# Sequence changes in a minibinder against a sugar-phosphate isomerase

The target is an RpiB/LacA/LacB family sugar-phosphate isomerase from a Spirochaetota bacterium.

Target sequence: MKVIIGADFAGFDLKEDVKSHLEEKGVNLTDIGMYNLKDDIPYYEVAAIAAKKIQAGEAEKGILFCGTGMGVSIVANKFKGIYASVVESEFTGERCKIINNSNILTMGGWIVSAHRAKKICDLWLEASFAKGVKELEEVSDFLKSAFSEIEKIEDMTMK

Starting binder: MKIKKLGDYEFELEFDDGSKAIVSGKPLNPIDSKGLQASLSVDTEDPEEVLEAILEIAKENDLENLLVDVYFPSGNVLIIKKYDGELYFEYEEK

All structures and effects on binding are computed predictions, not measurements.

## Trial 1

Q37Y+K81M replaces binder residues that hydrogen-bond to the target backbone, Gln37 at Gly109 and Lys81 at Ile111. The pair seems to enhance predicted affinity, and the variant becomes the current lead. Tyr37 rests against target Asp13 and hydrogen-bonds to Asp17, while Met81 only grazes Ile111. The tyrosine's contacts may outweigh the lost bonds, which include binder Tyr83's to target Trp110 and binder Glu92's to target Arg116.

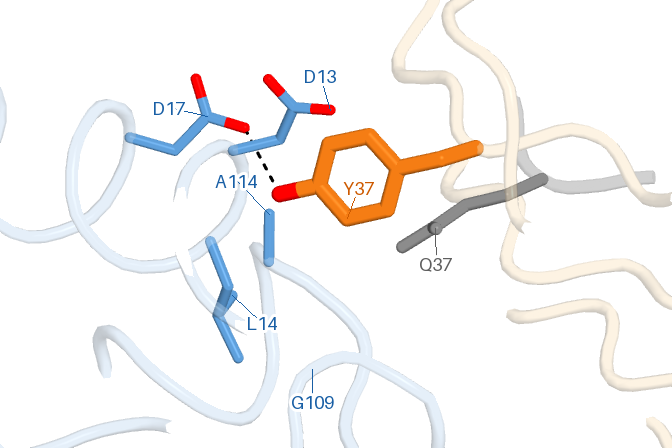
Q37Y (old side chain gray, new orange) with target Asp13, Leu14, Asp17, Gly109 and Ala114 (blue). Each close-up shows one of several predicted models, with close polar atoms joined by dashes; the text counts only contacts that most of the models share.

## Trial 2

P30V+Y83W alters Pro30, which lies against target Trp110, and Tyr83, which lies against target Ile111. If these changes were made, predicted binding would be severely compromised, so the lead stands. No reliable bound arrangement emerges, and the contacts do not explain why.

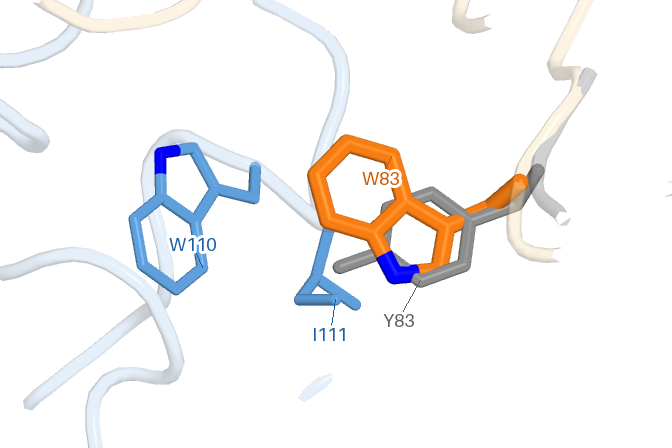
Y83W overlaid on the earlier pose, with target Trp110 and Ile111.

## Trial 3

L67T+V77E replaces Leu67, which contacts target Trp110, Ile111 and Val112, and Val77, which contacts target His115. Given these changes, computed binding drops sharply, and neither is kept. The binder has no clear placement, possibly because a shorter polar side chain and a carboxylate are poor substitutes for nonpolar packing.

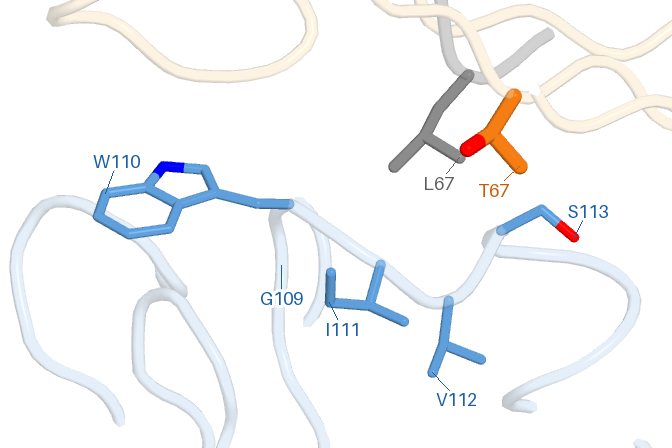
L67T with target Gly109 through Ser113.

## Trial 4

In P30V+I31N+E93K, the original Pro30 rests on target Trp110, Ile31 grazes it, and Glu93 has no lasting target contact. The changes make modelled binding stronger and are carried forward. Their own contacts stay much the same, but binder Asn29 gains a backbone hydrogen bond to target Trp110, and binder Tyr37 bonds to the backbone of target Asp13. Removing proline may let the loop settle, although no change is tested alone.

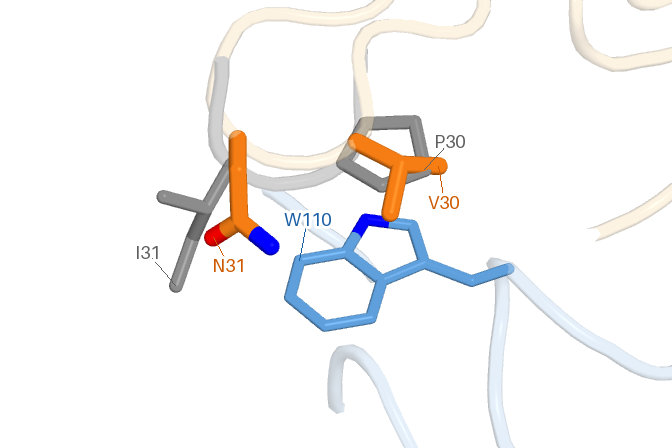
P30V+I31N with target Trp110.

## Trial 5

N31D+Y37W+E90Q alters Asn31, at the edge of target Trp110; Tyr37, bonded to target Asp13 and Asp17; and binder Glu90, salt-bridged to target Arg116. Once altered, the binder is expected to grip far more loosely than the current lead, which stays. Its position is uncertain. Tryptophan lacks tyrosine's hydroxyl and glutamine lacks a charge, so both polar anchors may suffer.

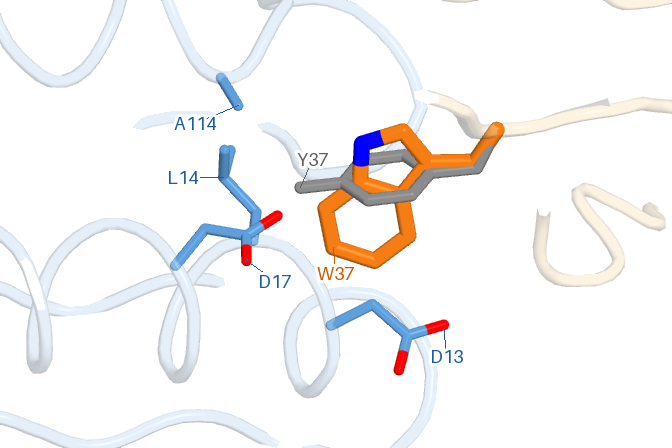
Y37W overlaid on the earlier pose, with target Asp13, Leu14 and Asp17.

## Trial 6

K26R+Y83E+Y88E replaces Lys26, salt-bridged to target Asp13, and tyrosines that skim the target, Tyr83 at Trp110 and Ile111 and Tyr88 at Arg116. The set seems to diminish predicted affinity greatly and is dropped. No dependable complex forms in the model. Glutamate favors strands less than tyrosine does, so the binder's sheet may be disturbed.

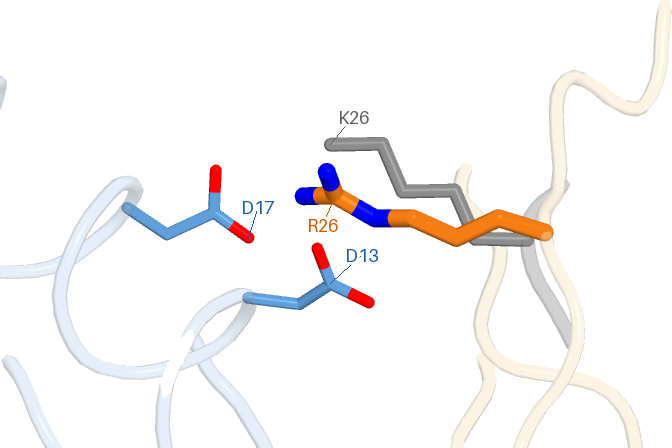
K26R overlaid on the earlier pose, with target Asp13 and Asp17.

## Trial 7

K26M+Y37H+E90I changes the binder's partners for target Asp13 (Lys26 and Tyr37), Asp17 (Tyr37) and Arg116 (Glu90). If it were adopted, modelled binding would be badly compromised, so the lead is retained. Placement is unresolved, plausibly because nonpolar residues cannot form the salt bridges and histidine lacks tyrosine's reach.

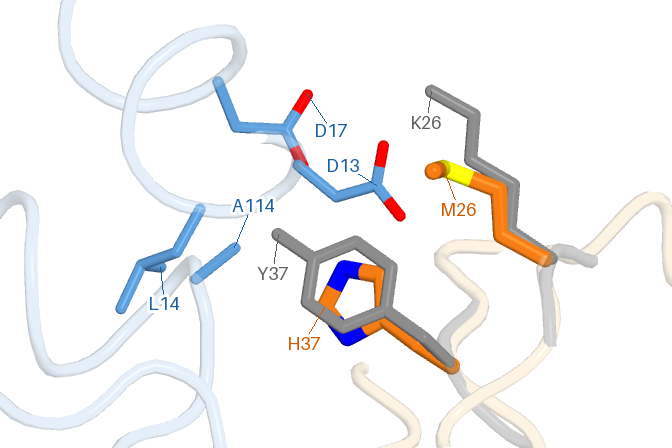
Y37H+K26M overlaid on the earlier pose, with target Asp13, Leu14 and Asp17.

## Trial 8

P27F+E90D+E92D replaces Pro27, which grazes target Asp13, and shortens two binder glutamates. Glu90 pairs with target Arg116, while Glu92 pairs with target Lys119 and hydrogen-bonds to His115. Predicted binding falls steeply, and the set is discarded. No trustworthy contacts emerge. Aspartate keeps the charge but may not reach far enough, and the bulky phenylalanine could also contribute.

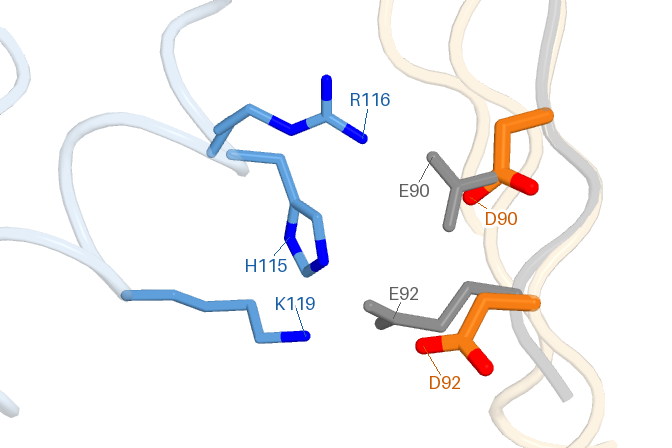
E92D+E90D overlaid on the earlier pose, with target His115, Arg116 and Lys119.

## Trial 9

Y71K+I79A replaces Tyr71 and Ile79, which both press against target His115, the tyrosine also hydrogen-bonding to it. The pair makes computed binding much weaker and is not kept. Neither new residue holds a target contact, suggesting that His115 loses a snug enclosure.

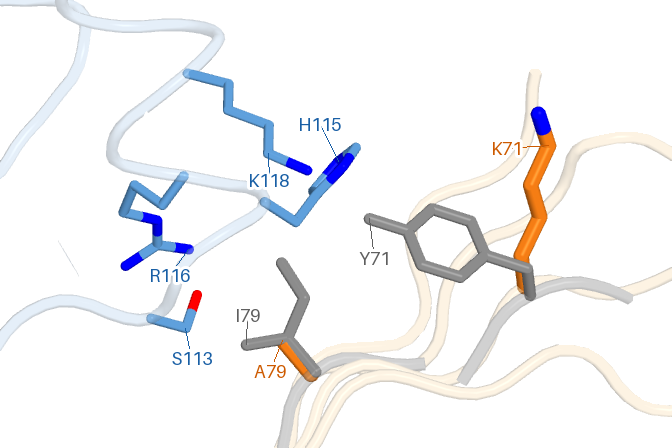
I79A+Y71K with target Ser113, His115, Arg116 and Lys118.

## Trial 10

K26R+V30L+E90M alters Val30, against target Trp110, and binder Lys26 and Glu90, salt-bridged to target Asp13 and Arg116 respectively. With these changes, the binder is predicted to hold far more loosely than the current lead, which remains. It finds no convincing position. Losing the charge opposite Arg116 is a plausible cause, though the other changes may matter too.

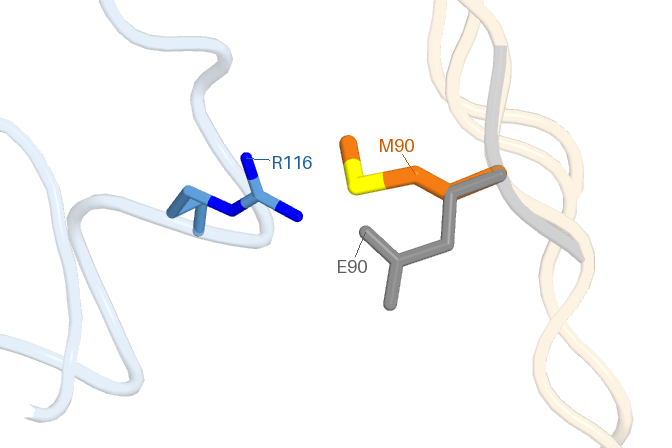
E90M overlaid on the earlier pose, with target Arg116.

## Trial 11

N29P+V30Y+Y83E changes binder residues around target Trp110: Asn29 makes a backbone hydrogen bond to it, Val30 leans on it, and Tyr83 skims it and Ile111. The set appears to diminish modelled affinity greatly and is left behind. The bound geometry is uncertain. Proline restricts the backbone and has no amide hydrogen, so it may disrupt the loop's bonding.

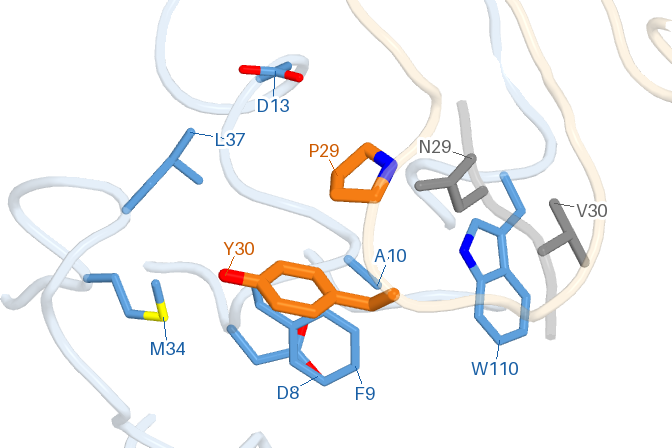
V30Y+N29P overlaid on the earlier pose, with target residues including Phe9, Asp13 and Trp110.

## Trial 12

V30F+N65Y+V77L enlarges Val30, on target Trp110; Val77, on target His115; and Asn65, which has no stable target contact. If these changes were made, computed binding would be heavily compromised, so the lead holds. Phe30 and Leu77 keep the same partners, and binder Asn29 now meets target Phe9. However, binder Tyr37 loses its bond to the backbone of target Asp13, and binder Glu92 loses its bond to target His115 and its packing against Lys119. The added bulk may shift the binder.

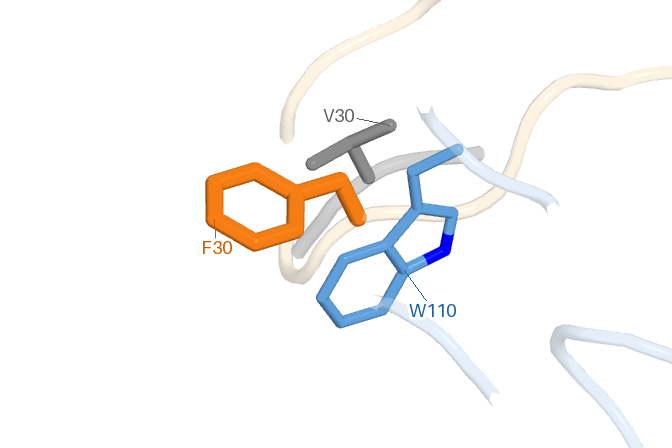
V30F with target Trp110.

## Trial 13

D69S+E90D shortens binder Glu90, paired with target Arg116, and binder Asp69, which hydrogen-bonds to target Ser113 and the backbone of Ala114 and His115. Expected binding drops greatly, and the pair is rejected. No reliable pose results. A carboxylate suits the exposed amides at the start of a helix, and serine probably cannot reproduce that network.

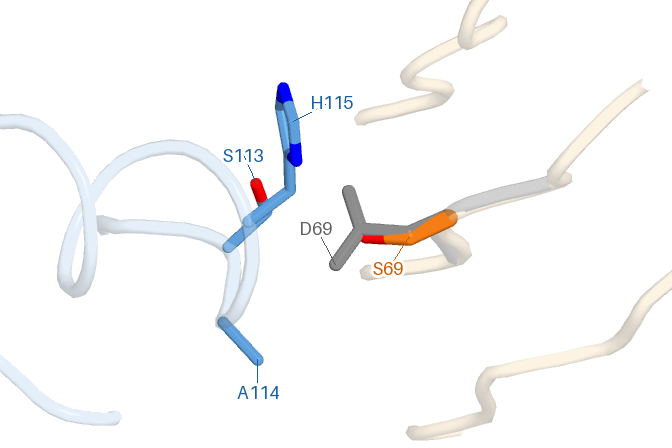
D69S overlaid on the earlier pose, with target Ser113, Ala114 and His115.

## Trial 14

K20T+K82M+Y83W replaces two lysines without lasting target contacts and Tyr83, which skims target Trp110 and Ile111. The set makes predicted binding stronger, giving a new lead. Trp83 lies against target Ile111 and hydrogen-bonds to its backbone, while Thr20 and Met82 remain unengaged. The indole's broad face and NH donor may explain the gain. Yet Val30 and Trp83 together fare poorly in trial 2, so the surrounding sequence apparently matters.

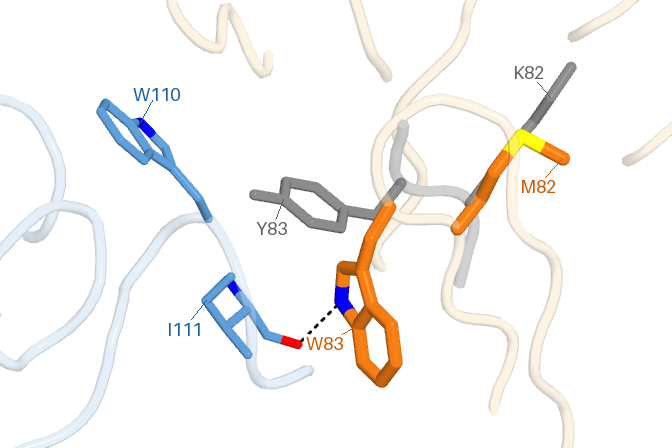
Y83W+K82M with target Trp110 and Ile111.

## Trial 15

N31D+D69E+E92A alters Asn31, beside target Trp110; Asp69, bonded to target Ser113 through His115; and Glu92, bonded to target His115 and Lys119. Once these changes are made, the modelled grip is far looser than that of the current lead, which is kept. The binder cannot be placed reliably. Glutamate may be too long for the helix start, and alanine cannot form a salt bridge.

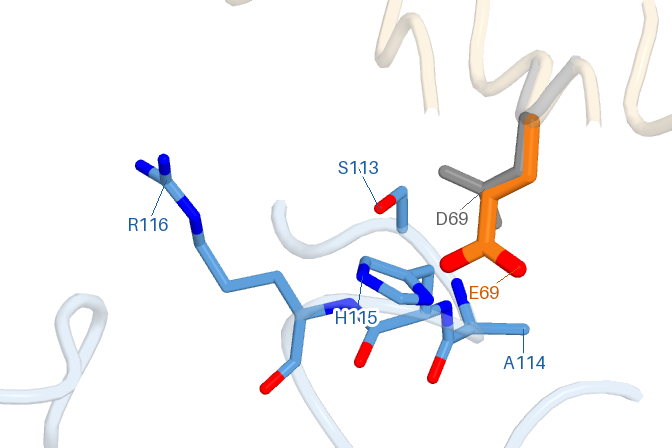
D69E overlaid on the earlier pose, with target Ser113 through Arg116.

## Trial 16

V30M+Y71Q+W83F replaces Val30, on target Trp110, along with Tyr71 and Trp83, which touch and hydrogen-bond to target His115 and Ile111 respectively. The set seems to diminish predicted affinity and is not adopted. Met30 and Phe83 still meet their partners, but Phe83 makes no hydrogen bond and Gln71 disengages. Binder Leu28 and Leu67 also lose target Trp110 and Ser113 respectively. These losses probably outweigh new contacts with target Phe9 and Leu14.

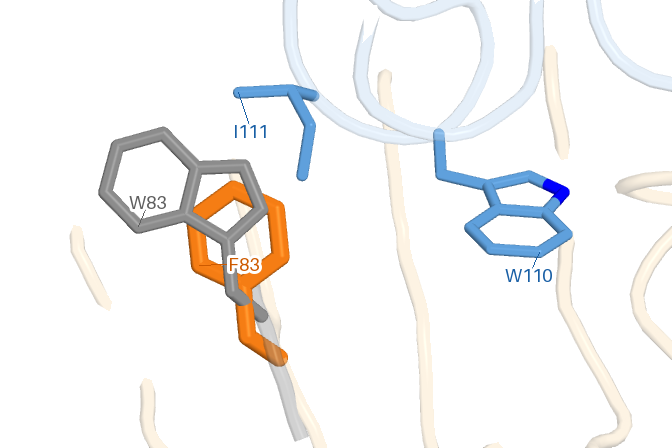
W83F with target Trp110 and Ile111.

## Final design and target preferences

The best design comes from trial 14 and carries K20T+P30V+I31N+Q37Y+K81M+K82M+Y83W+E93K. It is predicted to bind far better than the starting binder, with a confidently modelled interface.

Final binder: MKIKKLGDYEFELEFDDGSTAIVSGKPLNVNDSKGLYASLSVDTEDPEEVLEAILEIAKENDLENLLVDVYFPSGNVLIIMMWDGELYFEYEKK

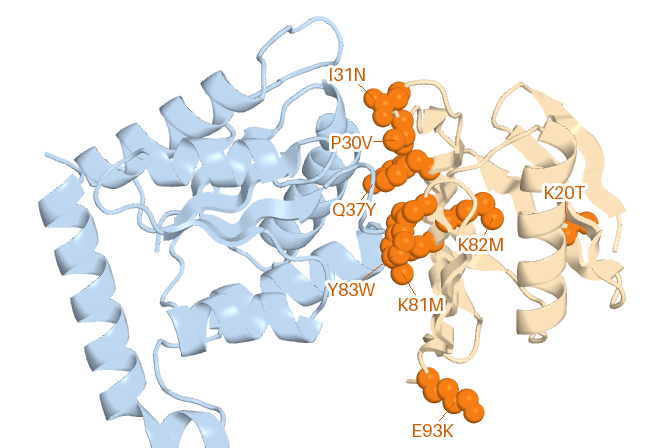
The final complex, with the target pale blue, the binder pale orange and side chains that differ from the start as orange spheres.

The predictions favor nonpolar cover for the target loop around Trp110 and Ile111, supplied by binder Leu28, Val30, Leu67 and Trp83, with backbone hydrogen bonding involving binder Asn29 and Trp83. They also favor enclosing target His115 with the binder's aromatic Tyr71 and aliphatic Val77 and Ile79, while the short carboxylate of binder Asp69 caps the helix start.

On the flanks, the favored binder presents Lys26 to target Asp13, Tyr37 to target Asp13 and Asp17, and glutamates at 90 and 92 to target Arg116 and Lys119, even though binder Glu92 lies near the target's own Glu90.

Because every trial combines changes, these individual roles are inferences. Overall, the predictions disfavor neutralizing or resizing the charged anchors, replacing binder Tyr37 or Tyr71, making the packing residues polar or much smaller, placing proline at binder position 29, and enlarging binder positions 30, 65 and 77 together.